Biochemist: The site on this lipid A biosynthesis acyltransferase from Chloroflexota is mostly helical and greasy, with aromatic and aliphatic side chains interrupted by a few charges. How does a small protein cover such a surface without burying polar groups unpaired? Our binder has 69 residues.

Target: MTTSRINLQTLTNSRFGVWLALAISKHTPPWLGYRIADFGAAITAARRHSPLVRALRANQWVISGGGLSEKELRRAVYEVLHQHTHGLYDFYHNLDRPQEVLRRTDFDPSFAGLFEQVKSGQHPALFLTPHTSNFDLAGRSLALRGLNFQVLSFPRPPSGYQLQNRIRTEVGIEVTPMGIEATQKAKQRLRSGGVVLTGLDRPLADARLRPRFFGRPAPLPVAYVHLALQCGVPMYVVACVSPRPHFYRLVCSPPIWPQPHPDRDSELLLNTEAVLAEAEKIIRAYPRQWAMFYPVWPEVQV

Starting binder: MKYTPKDFVDALENVVKNALKGSLNDEDYRKAAYDLFKVLFPDDDSEENFEKFLKYMKKFMKEFKKFLE

Backbone model:
Amino acid sequence: MTTSRINLQTLTNSRFGVWLALAISKHTPPWLGYRIADFGAAITAARRHSPLVRALRANQWVISGGGLSEKELRRAVYEVLHQHTHGLYDFYHNLDRPQEVLRRTDFDPSFAGLFEQVKSGQHPALFLTPHTSNFDLAGRSLALRGLNFQVLSFPRPPSGYQLQNRIRTEVGIEVTPMGIEATQKAKQRLRSGGVVLTGLDRPLADARLRPRFFGRPAPLPVAYVHLALQCGVPMYVVACVSPRPHFYRLVCSPPIWPQPHPDRDSELLLNTEAVLAEAEKIIRAYPRQWAMFYPVWPEVQV
Amino acid sequence: MKYTPKDFVDALENVVKNALKGSLNDEDYRKAAYDLFKVLFPDDDSEENFEKFLKYMKKFMKEFKKFLE
């Protein structure tokens, strides 16, 4: 009869609850904030039948090559959530501490040279990013270091993403939901020597094409290939990784030049699979840092 | 981990209940705050560290109560 849902769960599922959690993160000292994050990760992981935990289990199982026992899957889910909740705390706690953001981030040599080239505004590039580690903090660090870029985001983002997109705009990141207008702006920016960034690993509900990712067809975006081809620009897989706790490093792939193909579907698939192959290398190096809470392979249930 | 997620939720709910029912300076609130402190830091026996935690929790709960009004 009476709902037995706890007040904490209600707070985390509403706009008020999200706002309160963010305010707590902003004002809670790190020694306490990280402990709260630990329990937040444990609480979330304990909801084994939730869509979020099921997606994490399936995704971790696939990227392991099917080699994880039940105990190892539960541990993997917790480790992903632990990394993510600590990353969220670091992001929100330091929104008004730009020097701390700069101190906690750096560039791998693979990315440092590319960054100087793209910062000049004379090296157009399409950045494709897997959702790894503290990708929001990494993006903020790029803006703080003077990179101007446009983000192509999902249309009608979830309410938590709406707040995050507002935060991105406050540091000069141009956030545009995908559509005709955003694509035209992206083309103009790329043709002027600028940078456009979009995610590569968010599964689509109604994907027509299914590029292979970790050896399995997945309903992942392919449309960015057309953008790169039409503008004649290289693609780079750019990712955040955490080589040690609470420190965040940007890495990137070599340039991936889009290849035209007479068959349109093959053109999208082959170029996307080249991008995904570079993302696989990064995810394999840091599998527990892949913060993918949607089922990338919907047919996989473990 | 010595304490479970349920222990954390129960201790946190008890802190909130006591904060809303009475004074943030009374012994019922202090006891609830100590129980939460033990869940978060089970190996910390320091009265000094508990007093720091208690001060922070009082400040936060005072602002939270204002927000609810």
């Amino acid at each position: 009869m009476t709902t037995s849902r706890i007040n904490l769960q209600t707070l985390t599922n509403s706009r008020f609850g999200v706002w309160l959690a963010l305010a707590i993160s902003k004002h809670t000292p790190p020694w306490l904030g990280y402990r709260i994050a630990d329990f937040g990760a444990a609480i979330t992981a304990a909801r084994r039948h939730s869509p979020l935990v099921r997606a994490l289990r399936a995704n971790q199982w696939v990227i392991s090559g099917g080699g994880l026992s039940e105990k190892e899957l539960r541990r993997a889910v917790y480790e992903v959530l632990h990394q993510h909740t600590h990353g969220l705390y670091d992001f929100y706690h330091n929104l008004d501490r730009p020097q701390e953001v700069l101190r906690r981030t750096d560039f791998d040599p693979s990315f440092a040279g590319l960054f100087e080239q793209v910062k000049s505004g004379q090296h157009p590039a399409l950045f494709l990013t897997p959702h790894t580690s503290n990708f929001d903090l990494a993006g903020r660090s790029l803006a703080l270091r003077g990179l101007n870029f446009q983000v192509l985001s999902f249309p009608r983002p979830p309410s938590g993403y709406q707040l995050q997109n507002r935060i991105r705009t406050e540091v000069g990141i141009e956030v545009t939901p995908m559509g005709i207008e955003a694509t035209q702006k992206a083309k103009q920016r790329l043709r002027s020597g600028g940078v456009v960034l979009t995610g590569l690993d968010r599964p689509l509900a109604d994907a027509r094409l299914r590029p292979r990712f970790f050896g399995r067809p997945a309903p992942l975006p392919v449309a960015y290939v057309h953008l790169a081809l039409q503008c004649g620009v290289p693609m780079y897989v750019v990712a955040c990784v955490s080589p040690r706790p609470h420190f965040y490093r940007l890495v990137c792939s070599p340039p991936i030049w889009p290849q035209p193909h007479p068959d349109r579907d093959s053109e999208l698939l082959l170029n996307t699979e080249a991008v995904l192959a570079e993302a696989e290398k990064i995810i394999r190096a840091y599998p527990r840092q892949w913060a993918m809470f949607y089922p990338v392979w919907p047919e996989v249930q473990v | 981990m010595k304490y479970t997620p349920k222990d954390f939720v129960d201790a946190l709910e008890n802190v909130v209940k006591n904060a809303l029912k009475g004074s943030l300076n009374d012994e019922d609130y202090r006891k609830a705050a100590y129980d939460l402190f033990k869940v978060l830091f089970p190996d910390d026996d320091s009265e000094e560290n508990f007093e720091k935690f208690l001060k922070y929790m009082k400040k936060f709960m005072k602002e939270f109560k204002k927000f609810l009004e």

Structural biologist: It starts with its first helix against target F39 and I43, its second helix and the following loop around target R35, and its third helix running from target L32 to F16. Every structure and binding effect we discuss is inferred by computation, not measured.

Biochemist: In the first trial, does predicted binding rise after K21Y?

Structural biologist: No, it falls. Binder K21, in the first helix, has no stable target contact, and the tyrosine variant cannot be placed confidently. The contacts don't explain why.

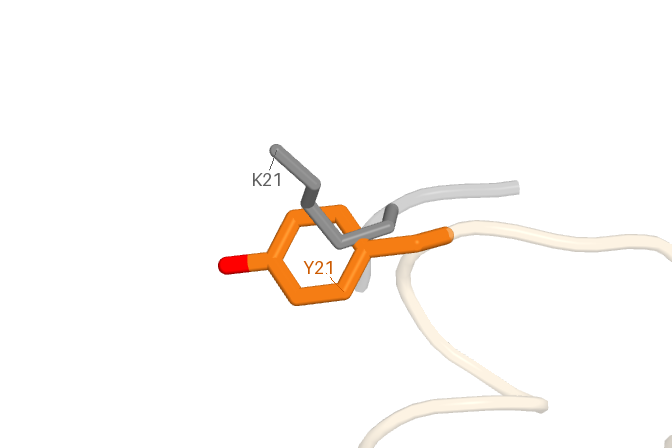
K21Y, with the old side chain gray and the new one orange; target residues, blue in these close-ups, are too distant to appear. Each close-up shows one of several predicted models, with close polar atoms joined by dashes; the text follows the consensus of the predictions, so the two can differ.

Biochemist: What is the predicted consequence of P5D?

Structural biologist: Reduced binding. The proline rests on target A42 and I43, while aspartate leaves the pose uncertain. A charge probably suits that nonpolar patch poorly.

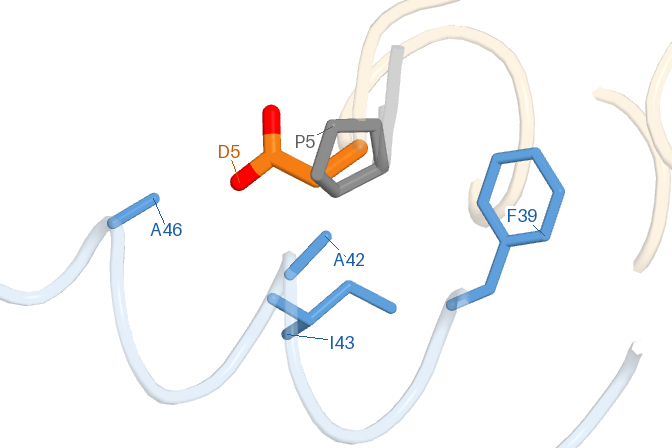
P5D beside target F39, A42, I43 and A46.

Biochemist: Is the binder expected to bind better with F60Y?

Structural biologist: No, about the same. This third-helix ring still touches target I24, and its new hydroxyl hydrogen-bonds to target T28. But binder Y56 loses its own bond and packing there, so the changes may cancel. We keep the starting design.

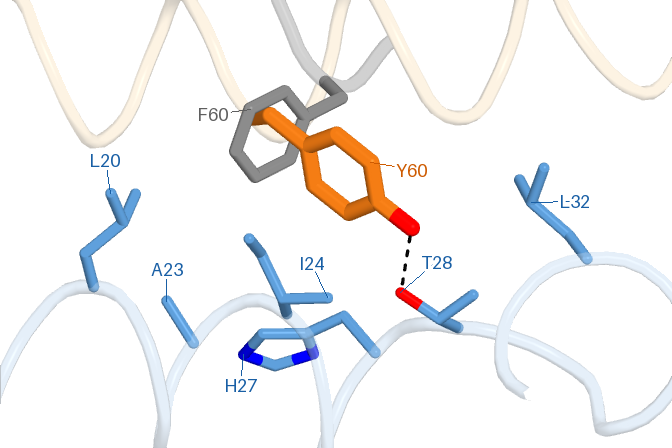
F60Y near target I24, H27 and T28.

Biochemist: Does L40P/F41I leave predicted binding better or worse than the running best?

Structural biologist: Far worse, with no reliable pose. Originally, binder L40 lies against target R35 and F39 and hydrogen-bonds to R35 through its backbone, while F41 covers target W31, L32 and R35. Proline could distort the second helix and isoleucine offers less surface, but their effects can't be separated.

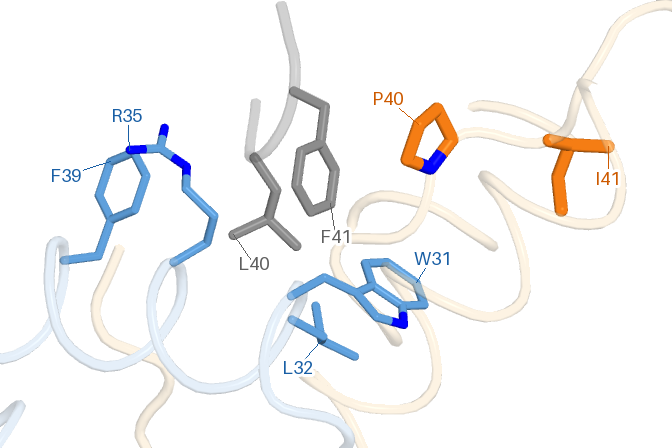
L40P/F41I laid onto the earlier pose, by target W31, L32, R35 and F39.

Biochemist: Weaker or stronger in the model: K59I/F67Y?

Structural biologist: Stronger, and it becomes the running best. Binder K59 has no lasting contact, whereas isoleucine meets target H27. Y67 keeps the phenylalanine's partners, target F16 and W19. Binder V9, E63 and F64 gain contacts with target I43, H27 and W19 respectively, though Y56 leaves target T28. Broader packing may help, but neither mutation can take the credit alone.

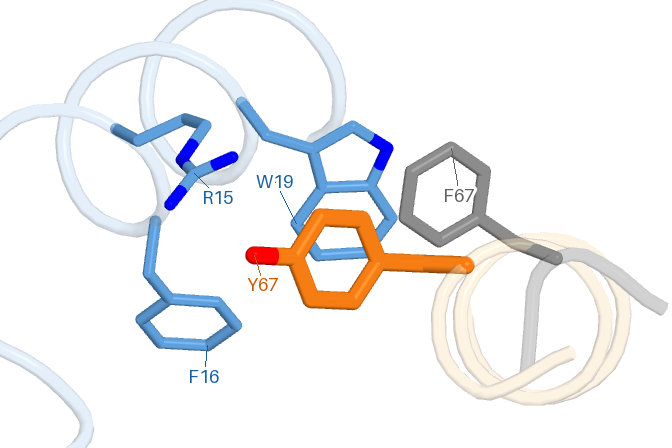
F67Y by target R15, F16 and W19, with the old binder laid onto the new pose.

Biochemist: Does computed binding rise after F8V/L40Q?

Structural biologist: No, it falls sharply, and no convincing pose emerges. Binder F8 normally covers target F39 and I43, and L40 now touches target R35, I36 and F39. Shrinking one and making the other polar plausibly undermines the packing around F39 from both sides.

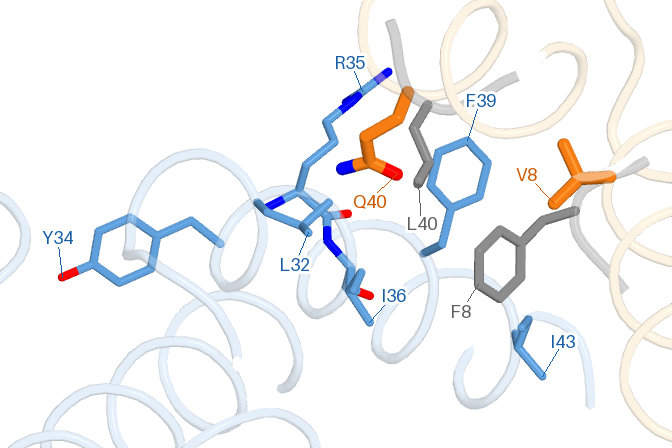
F8V/L40Q laid onto the earlier pose, near target R35, I36, F39 and I43.

Biochemist: How would you summarise the modelled effect of K6Q?

Structural biologist: Essentially unaltered binding. Neither side chain at this first-helix position engages the target steadily, so the charge seems dispensable. We keep the lysine.

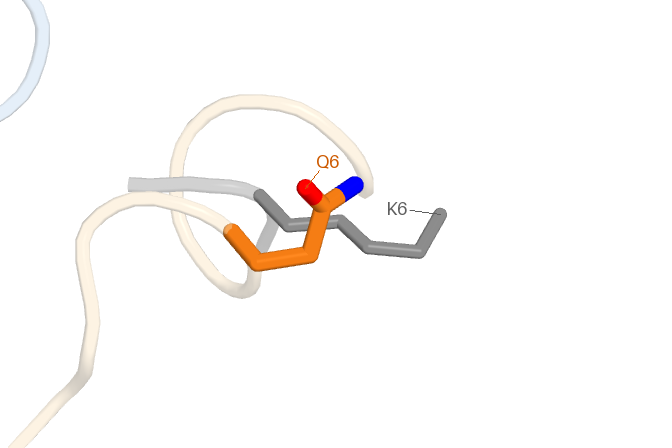
K6Q, with no target residue near enough to draw.

Biochemist: Is binding predicted to be better with L40F/Y56V?

Structural biologist: No, worse. F40 retains the leucine's contacts and adds target L32. V56 retains the tyrosine's partners, target P29 and L32, and adds T28, while binder E13 reaches target L8. Touching more residues need not mean fitting better, and this pair doesn't reveal which mutation costs.

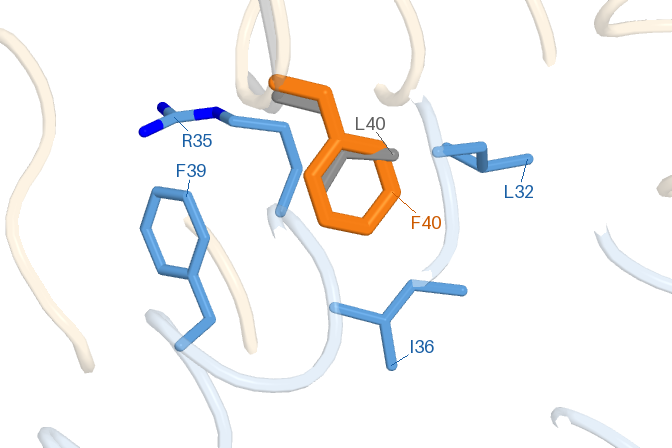
L40F among target L32, R35, I36 and F39.

Biochemist: Is Y3R/L40I expected to bind better or worse than the running best?

Structural biologist: Worse. Binder residue 3 only grazes target F39 either way. I40 keeps the backbone bond to target R35 and gains L32, but gives up I36 and F39. Binder M1 also loses target D38, F39 and A42, although E13 gains target L8. Thinner coverage of F39 may be the cost, from either mutation or both.

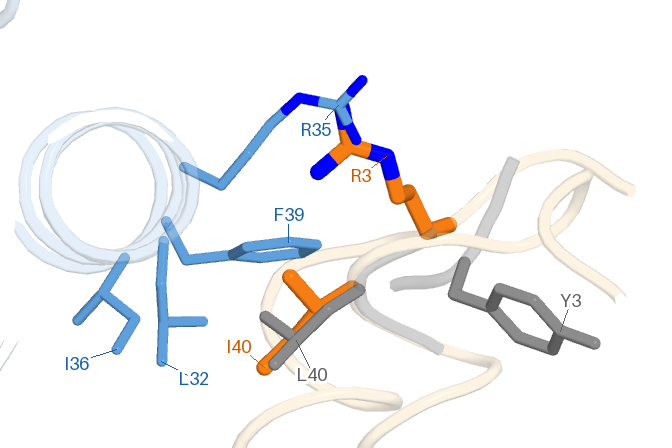
Y3R/L40I near target L32, R35, I36 and F39.

Biochemist: Weaker or stronger, as predicted, with T4D?

Structural biologist: Weaker. Both residues, just ahead of the first helix, merely brush target F39. Binder Y3 gains contact with F39, but M1 loses it along with target D38, and binder E13 loses a salt bridge to target R5. The effect looks indirect, perhaps a shift of the binder's N-terminus.

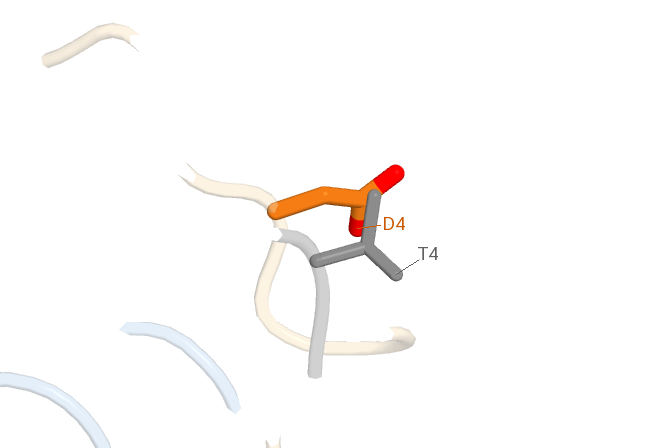
T4D, with no target residue within drawing range.

Biochemist: Does modelled binding rise after V16Y/E63M?

Structural biologist: No, it stays about flat. Binder V16 touches target I6, while tyrosine finds no steady partner. M63 extends the glutamate's contact with target H27 to W19 and A23, but binder M1, I59 and F60 lose target A42, H27 and A23 respectively. Gains and losses may balance, and the pair isn't kept.

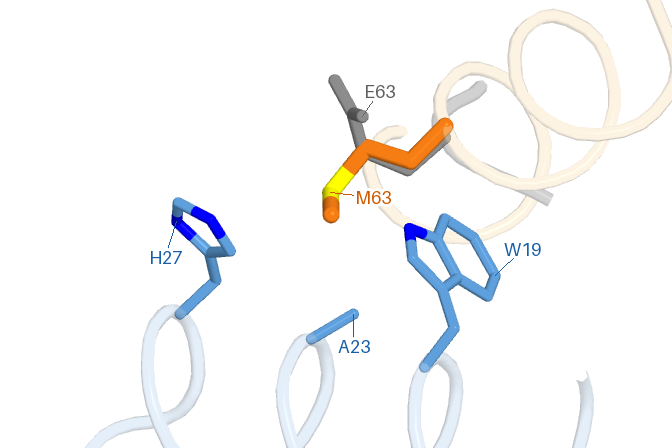
E63M beside target W19, A23 and H27.

Biochemist: What consequence is predicted for E13F?

Structural biologist: Much the same binding. The first-helix glutamate's salt bridge to target R5 disappears, and the ring settles on nothing. That suggests the bridge contributes little. E13 stays.

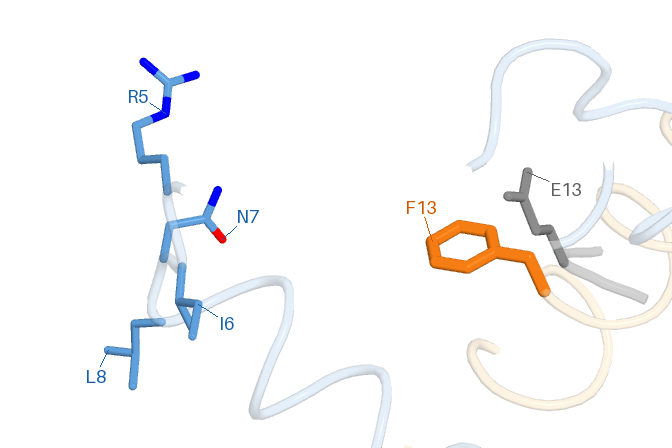
E13F near target R5, I6, N7 and L8.

Biochemist: Is the binder expected to bind better with V16M?

Structural biologist: Yes, better, and this is the new running best. Both side chains reach from the first helix to target I6, and binder E13 loses its bridge to target R5. Flexible methionine may fit that nonpolar spot more snugly, though the contacts alone don't establish it.

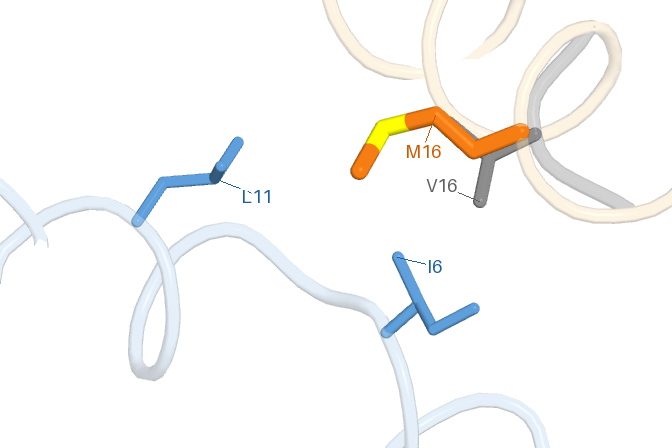
V16M next to target I6 and L11.

Biochemist: Does K52Y leave predicted binding better or worse than the running best?

Structural biologist: Far worse. Binder K52, in the third helix, just skims target W31, and with tyrosine the pose becomes uncertain. So light a contact doesn't explain so large a loss.

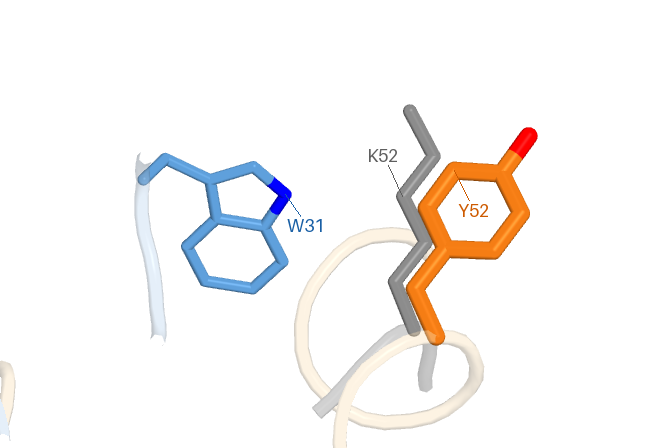
K52Y beside target W31.

Biochemist: Weaker or stronger in the model: Y67L?

Structural biologist: Much weaker. Leucine still touches target F16 and W19, and binder E63 even gains W19. Since both phenylalanine and tyrosine serve at binder position 67, I infer that those target rings favor a broad aromatic partner.

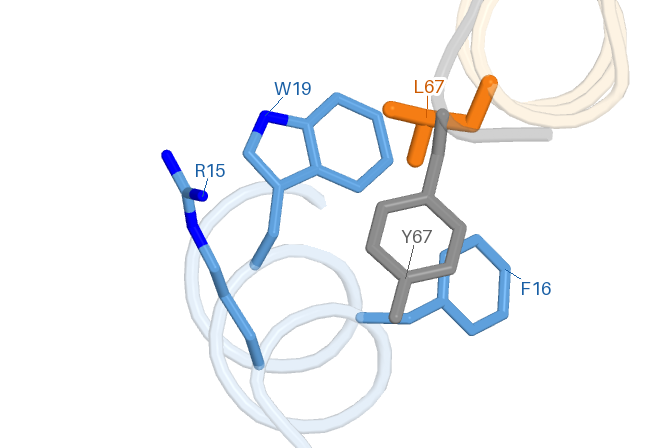
Y67L by target R15, F16 and W19.

Biochemist: Does predicted binding rise after F60L?

Structural biologist: Yes, by a lot, making this the running best. In the preceding design, the ring lies on target W19, L20 and A23. Leucine instead meets A23, I24 and T28, and binder Y56 gains contact with target L32. With tyrosine earlier no better than phenylalanine, a smaller aliphatic group may let the third helix seat more closely.

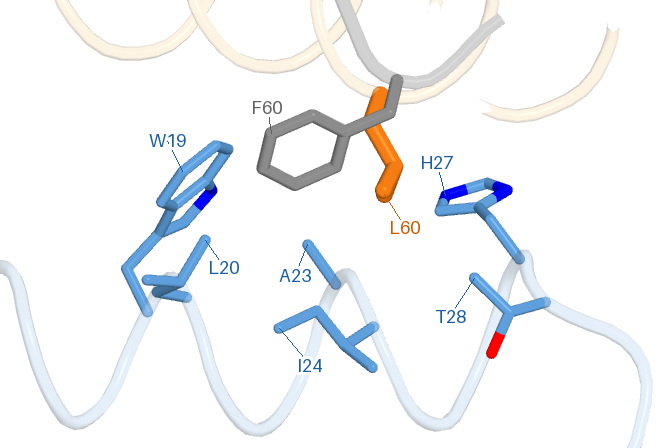
F60L among target W19, L20, A23, I24 and T28.

Biochemist: What is the computed consequence of L40F by itself?

Structural biologist: Reduced binding, so leucine stays. The ring again preserves the backbone bond and packing around target R35 and adds L32. Binder P5 gains target A46, while binder M16 loses target F16. The extra bulk may nudge the binder out of its best fit.

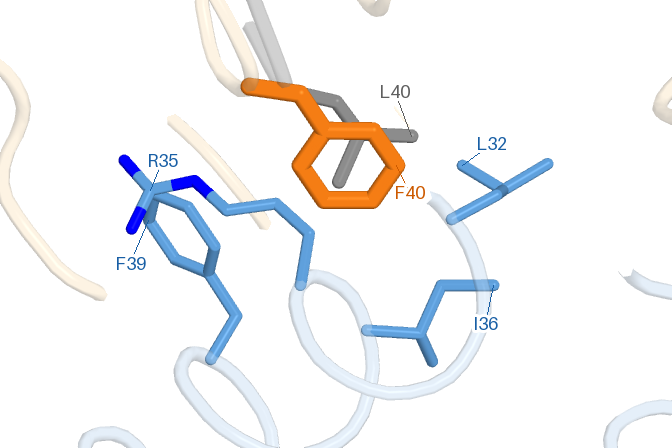
L40F against target L32, R35, I36 and F39.

Biochemist: Which design comes out best overall?

Structural biologist: The one carrying V16M/K59I/L60's parent change F60L and F67Y. It is predicted to bind far better than the start, with a confidently modelled interface.

Final binder: MKYTPKDFVDALENVMKNALKGSLNDEDYRKAAYDLFKVLFPDDDSEENFEKFLKYMKILMKEFKKYLE

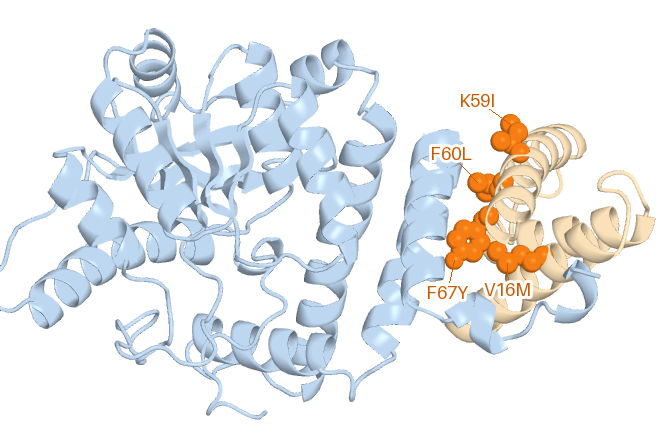
The final complex, target pale blue and binder pale orange, with side chains that differ from the start as orange spheres.

Biochemist: So what does this target want from a binder?

Structural biologist: The predictions favor well-fitted nonpolar side chains along the whole surface. Binder P5, F8, V9 and V39 cover the patch around target F39 and I43. L40 and F41 enclose target R35, with leucine holding a backbone hydrogen bond, and no replacement tried at 40 helps. Binder 16 favors methionine, which ends up against target L11 and F16.

On the third helix, Y56 covers target P29, W31 and L32, and I59 meets target H27, though its benefit is never isolated. Position 60 favors leucine over a ring, whereas 67 favors a ring over leucine, joining F64 against target F16 and W19.

The predictions argue against aspartate at binder 4 or 5, extra bulk at 40, and tyrosine in place of K21 or K52. They give little reward for the salt bridge to target R5, or for extra contacts as such. Shape appears to matter more.